# Mutating a helical minibinder against Niabella alkyl hydroperoxide reductase

The binder covers a surface of Niabella alkyl hydroperoxide reductase made of the N-terminal tail, the largely hydrophobic helix that follows it, and a neighboring patch of strands and loops rich in acidic residues. It is a 90-residue minibinder that lays two helices across this site. All structures and binding effects here are computational predictions, with no experimental measurements behind them.

Target sequence: MKLKPRSGIVFLALLLTAACTNKAKEPKPAETATAAADTNMQPAPPPALTEAPSGVMPSFKMVDEKGQFVPLESLKGKKVFVNIWASWCPPCRAEMPSIQNLRKKLGDDKVTFVLLSVDNSFEEATEFKKAHGLKLPIFYPGEQLPVLFNVQAIPSTFIFDEKGTLIRKMEGMENYDTQEYRDLLKG

Starting binder: PSNPDGDLSPEEREEARREYEEEYEKLQERAEELQRRFQELMRRYRENGGHFSPEDRRRFRRFLRDLRDFQQSFQAFLRALRYFLRRYGQ

Every mutation is in the binder. Each mutant is built on and compared with the baseline, the best design up to that point.

## Proline in place of Glu23, isoleucine in place of Arg65, lysine in place of Tyr83

Predicted affinity falls, and the mutant has no reliable docking position. In the baseline, Glu23 forms a salt bridge with the target's Lys61, Tyr83 packs among target residues including Phe122 and Thr126, and Arg65 makes no lasting contact. Proline could disturb the first helix and lysine gives up an aromatic ring, but their effects cannot be separated.

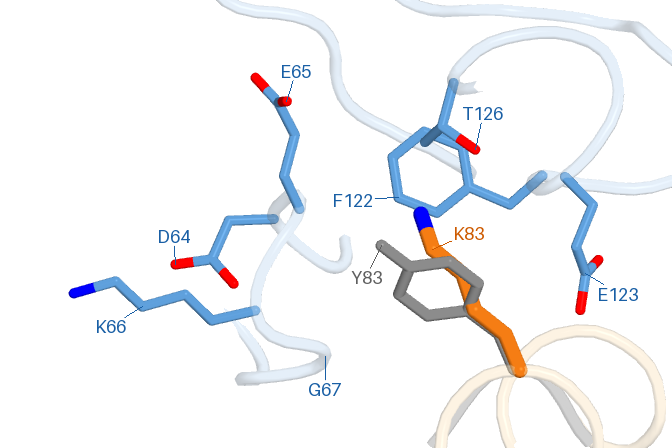
Lysine in place of Tyr83, overlaid on the baseline pose near target Glu65, Phe122 and Glu123, with the old side chain gray, the new one orange and target residues blue. In every panel, a dashed line is a polar contact in that particular model; a bond that most other predictions lack is treated as absent in the text.

## Aspartate in place of Glu23, phenylalanine in place of Tyr24, lysine in place of Tyr83

This mutant is also predicted to bind more weakly, with an uncertain placement. Aspartate shortens the reach toward the target's Lys61, while phenylalanine retains the ring that lay against target Leu3, Lys4 and Ile9. Both mutants so far carry Lys83, which makes it a suspect without isolating it.

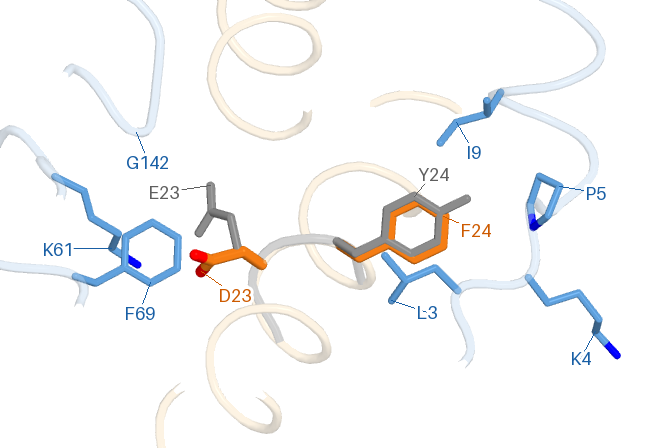
Phenylalanine in place of Tyr24 and aspartate in place of Glu23, overlaid on the baseline pose near target Leu3, Ile9, Lys61 and Phe69.

## Leucine in place of Tyr20

The mutation is expected to reduce affinity, and no dependable pose emerges. Tyr20 packs against the target's Met1 and Phe69 and hydrogen-bonds to the backbone of Gly67. Leucine has neither ring nor hydroxyl, so hydrophobicity alone seems insufficient here.

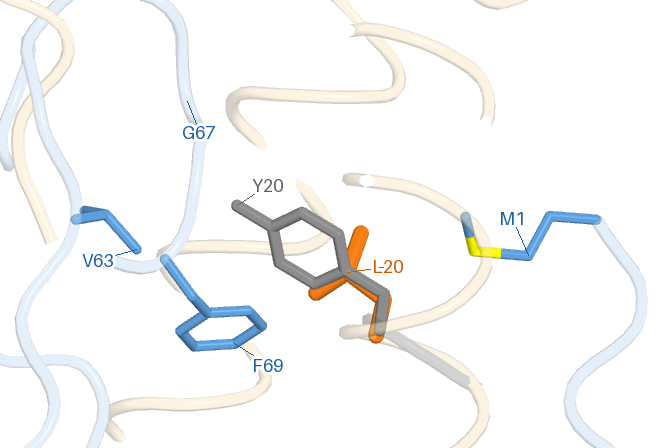
Leucine in place of Tyr20, overlaid on the baseline pose beside target Met1, Gly67 and Phe69.

## Histidine in place of Ala31, tyrosine in place of Gln35, tryptophan in place of Ala80

Predicted affinity decreases, and the binding arrangement becomes unclear. In the baseline, Ala31 sits against target Gly8 and Ile9, Gln35 hydrogen-bonds to Ser7 and the Gly8 backbone, and Ala80 meets Val63. Adding rings at all these positions may crowd the interface.

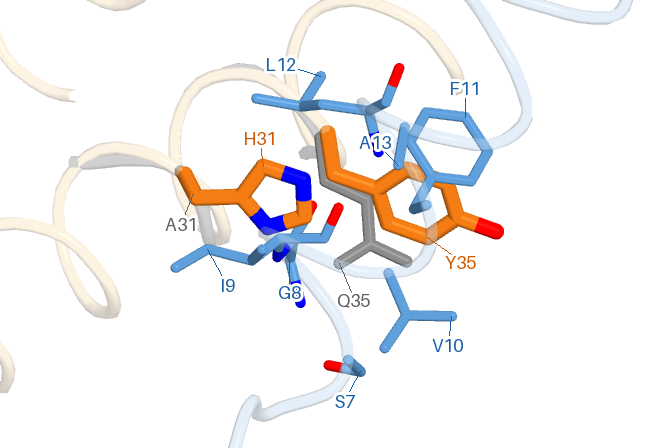
Histidine in place of Ala31 and tyrosine in place of Gln35, overlaid on the baseline pose along target Ser7, Gly8, Ile9 and Phe11.

## Tyrosine in place of Ala31

Predicted affinity is about unchanged, and the baseline stays. Tyrosine keeps alanine's contacts with target Gly8 and Ile9, reaches Leu12 and hydrogen-bonds to the Gly8 backbone. The binder docks differently, however, so these are not simply additions to the old interface.

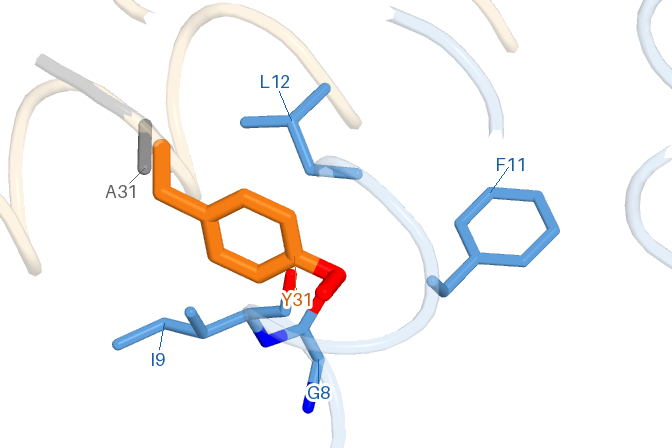
Tyrosine in place of Ala31 near target Gly8, Ile9 and Leu12, with the old binder overlaid on the new pose.

## Arginine in place of Tyr24

This mutant scores level with the baseline and is not kept. Tyr24 rests on target Leu3, Lys4 and Ile9, but the arginine version cannot be placed with confidence, so contacts do not explain the tie.

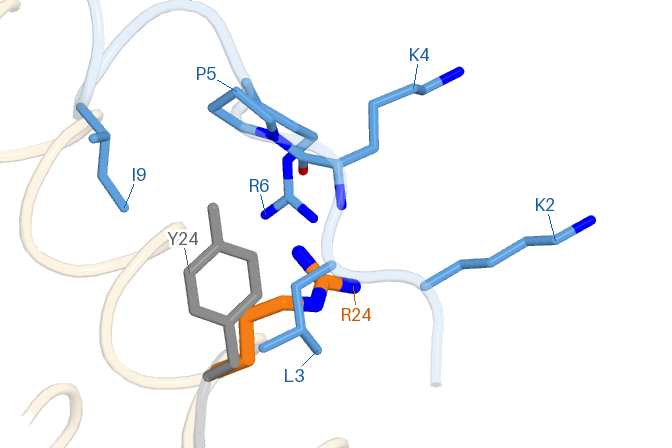
Arginine in place of Tyr24, overlaid on the baseline pose near target Leu3, Lys4 and Ile9.

## Glutamine in place of Tyr20

Predicted affinity falls, again without a trustworthy pose. Glutamine can donate a hydrogen bond but offers no aromatic face to the target's Met1 and Phe69. Taken with leucine, this suggests that the position needs tyrosine's ring, perhaps together with its hydroxyl.

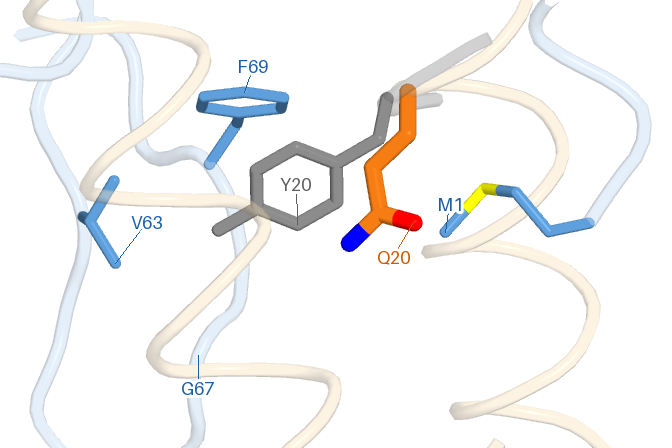
Glutamine in place of Tyr20 near target Met1, Gly67 and Phe69.

## Aspartate in place of Ser73

Predicted affinity rises sharply, and this mutant becomes the baseline. Ser73, on the second helix, packed against target Glu143 and Gln144. Aspartate keeps serine's hydrogen bond to the Gln144 backbone but brings a negative charge close to Glu143, so local contacts do not explain the gain. Elsewhere, the binder's Glu23 gains packing on target Lys61 and its Phe77 on target Phe69, while Arg79 loses a bond to the target's Asn120 backbone.

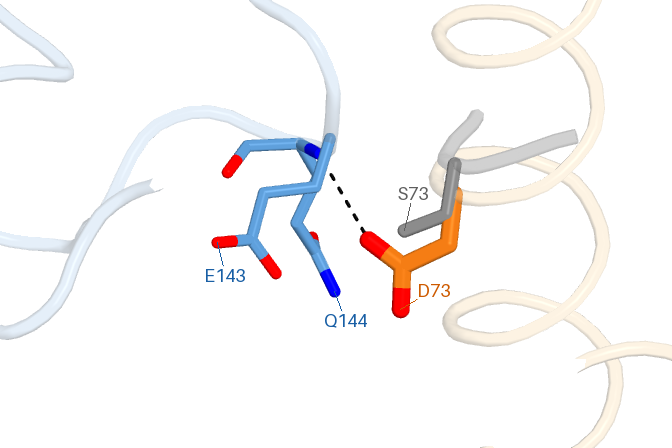
Aspartate in place of Ser73 beside target Glu143 and Gln144.

## Glutamine in place of Phe84

The mutant is predicted to bind more weakly. Phe84 lies against the target's Met1 and Gly67, whereas glutamine only grazes Lys66 and Gly67. A new, distant contact between binder Phe52 and target Pro29 apparently does not make up for the lost nonpolar packing.

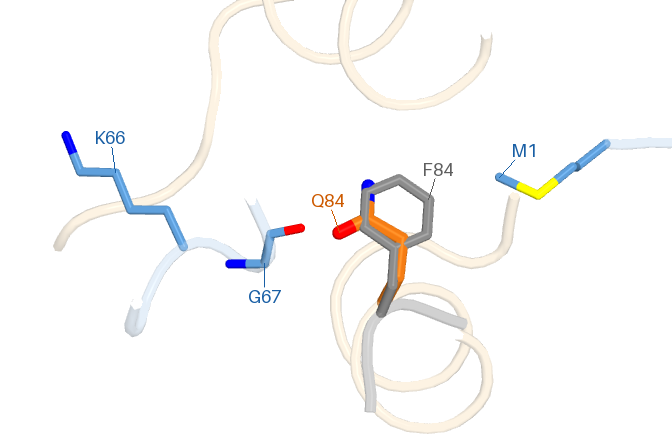
Glutamine in place of Phe84 near target Met1, Lys66 and Gly67.

## Histidine in place of Tyr83

Predicted affinity decreases steeply. Histidine preserves the hydrogen bond to the target's Glu65 backbone and adds one to Glu123, but gives up packing on Glu65, Gly67 and Thr126. Binder Phe77 also leaves target Phe69. Filling this site seems to matter more than an extra polar bond.

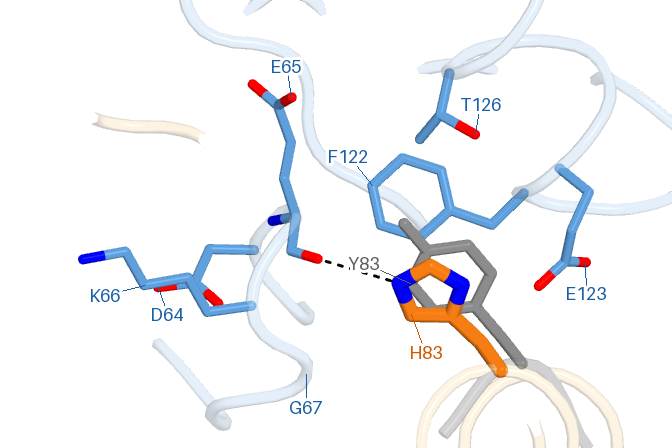
Histidine in place of Tyr83 among target Glu65, Gly67, Phe122, Glu123 and Thr126.

## Tyrosine in place of Ala76

This mutation is expected to enhance affinity and joins Asp73 in the baseline. Alanine touched only the target's Glu143, while tyrosine lies along the whole stretch from Tyr140 to Gln144. Binder Arg79 also gains a hydrogen bond to target Tyr140, though Phe77 loses contact with target Phe69. The ring probably helps by covering surface that a methyl group left open.

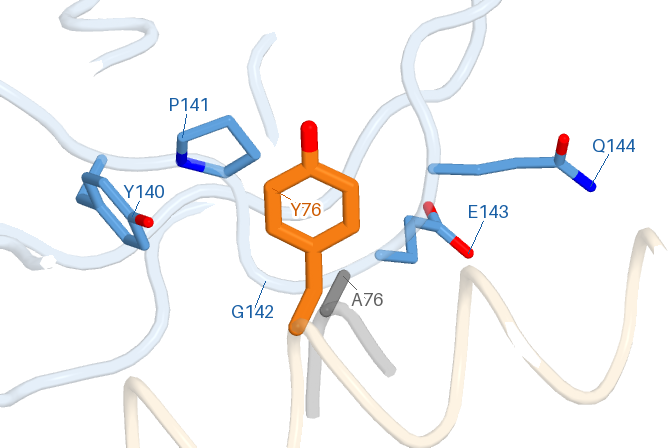
Tyrosine in place of Ala76 along target Tyr140, Pro141, Gly142, Glu143 and Gln144.

## Serine in place of Asp69

Predicted affinity holds steady, so Asp69 stays. Serine still hydrogen-bonds to the target's Gln144 but no longer packs against it, suggesting that neither this packing nor the charge is essential.

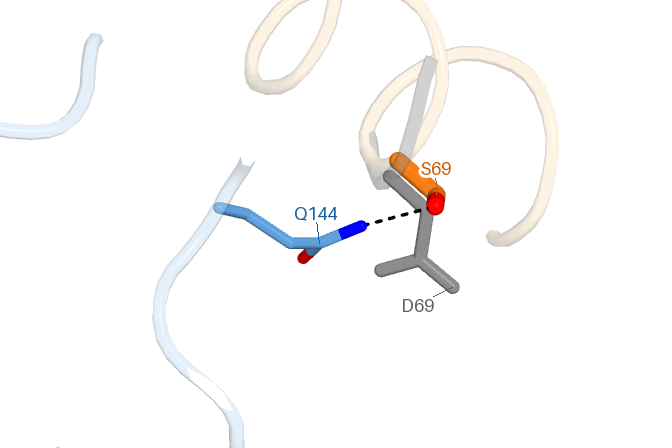
Serine in place of Asp69 beside target Gln144.

## Glutamate in place of Arg17, tyrosine in place of Glu23, tryptophan in place of Tyr83

The mutant scores far below the baseline. Glu17 still touches target Met1. Tyr23 trades the salt bridge with target Lys61 for a hydrogen bond to the Gly142 backbone, and Trp83 keeps most of tyrosine's contacts but misses Gly67. The lost salt bridge is a plausible cost, though no single mutation can be blamed.

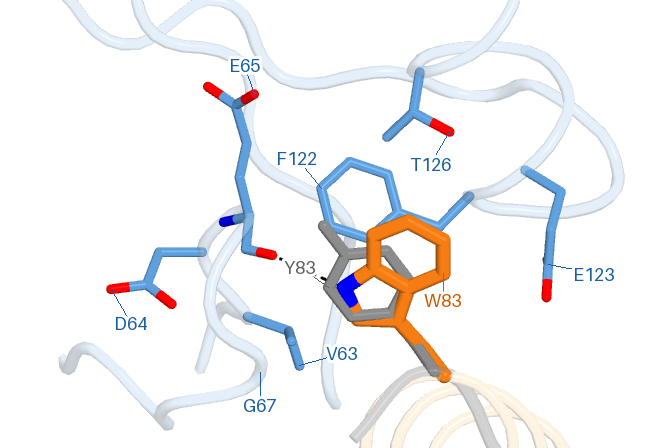
Tryptophan in place of Tyr83 near target Glu65, Gly67, Phe122 and Thr126.

## Asparagine in place of Glu23, isoleucine in place of Glu32, leucine in place of Ala80

A large fall in affinity is predicted. Leu80 reaches target Val63, Tyr140 and Gly142, where alanine only brushed Val63. But Asn23 reduces the salt bridge with target Lys61 to a hydrogen bond, and Ile32 merely packs on its former charge partner, Arg6. Binder Glu25 loses its bridge to Arg6 too, and Tyr24 slips off target Lys4 and Ile9. These first-helix losses may outweigh the added packing.

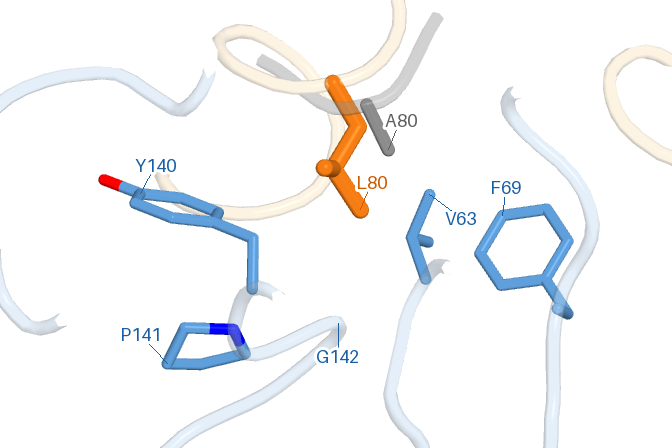
Leucine in place of Ala80 near target Val63, Tyr140 and Gly142.

## Glutamate in place of Asp7, leucine in place of Gln71, valine in place of Ala80

Predicted affinity increases, and all three mutations enter the baseline. Position 7, in a loop, makes no stable target contact before or after. Leu71 gives the target's Leu16 a nonpolar partner in exchange for glutamine, and Val80 extends alanine's faint contact with Val63 into packing on Val63, Phe69, Tyr140 and Gly142. Either hydrophobic change could help, but neither is tested alone.

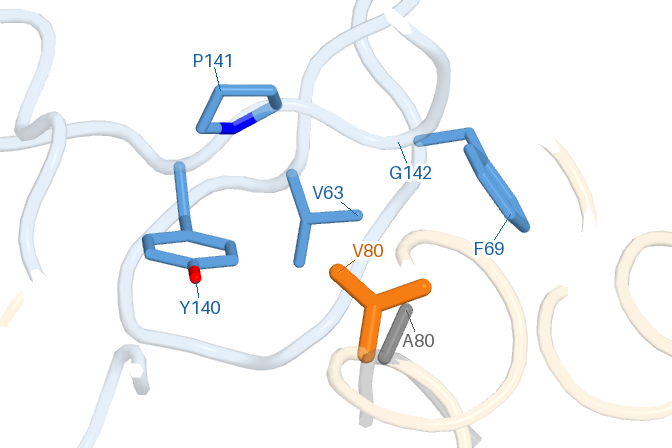
Valine in place of Ala80 among target Val63, Phe69, Tyr140 and Gly142.

## Serine in place of Phe84

This mutant scores below the baseline. Serine retains none of the ring's packing on target Met1 and Gly67, and binder Val80 loses contact with target Gly142. As with glutamine, a smaller polar side chain seems unable to cover this spot.

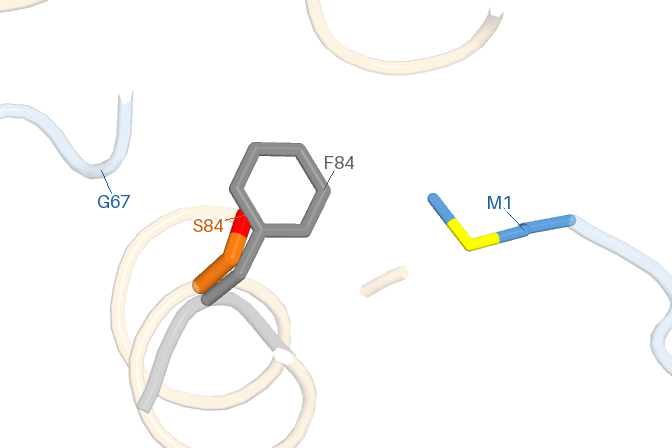
Serine in place of Phe84 near target Met1 and Gly67.

## The resulting design

The best design carries Glu7, Leu71, Asp73, Tyr76 and Val80. It is predicted to bind far more tightly than the starting binder, with a confidently modelled interface.

Final binder: PSNPDGELSPEEREEARREYEEEYEKLQERAEELQRRFQELMRRYRENGGHFSPEDRRRFRRFLRDLRDFLQDFQYFLRVLRYFLRRYGQ

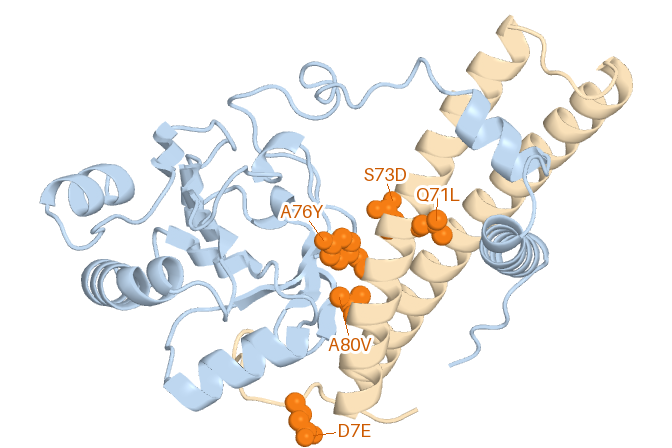
The whole final complex, with the target pale blue, the binder pale orange and side chains that differ from the start as orange spheres.

## What this target wants from a binder

The predictions favor aromatic side chains at the binder's key packing positions: Tyr20 and Phe84 against target Met1 and Gly67, Tyr83 against Phe122 and its neighbors, and Tyr76 along Tyr140 to Gln144. They strongly favor aspartate over serine at binder position 73, for reasons the contacts leave unclear.

With less certainty, they favor valine at 80, leucine at 71, and glutamates at 23, 25 and 32 facing the target's Lys61 and Arg6. In the model, binder Leu34, Phe38, Leu67, Phe70 and Phe74 cover the target's hydrophobic helix, though none is tested by mutation.

The predictions argue against leucine or glutamine at 20, histidine at 83, polar replacements at 84, and combinations that give up the first helix's salt bridges.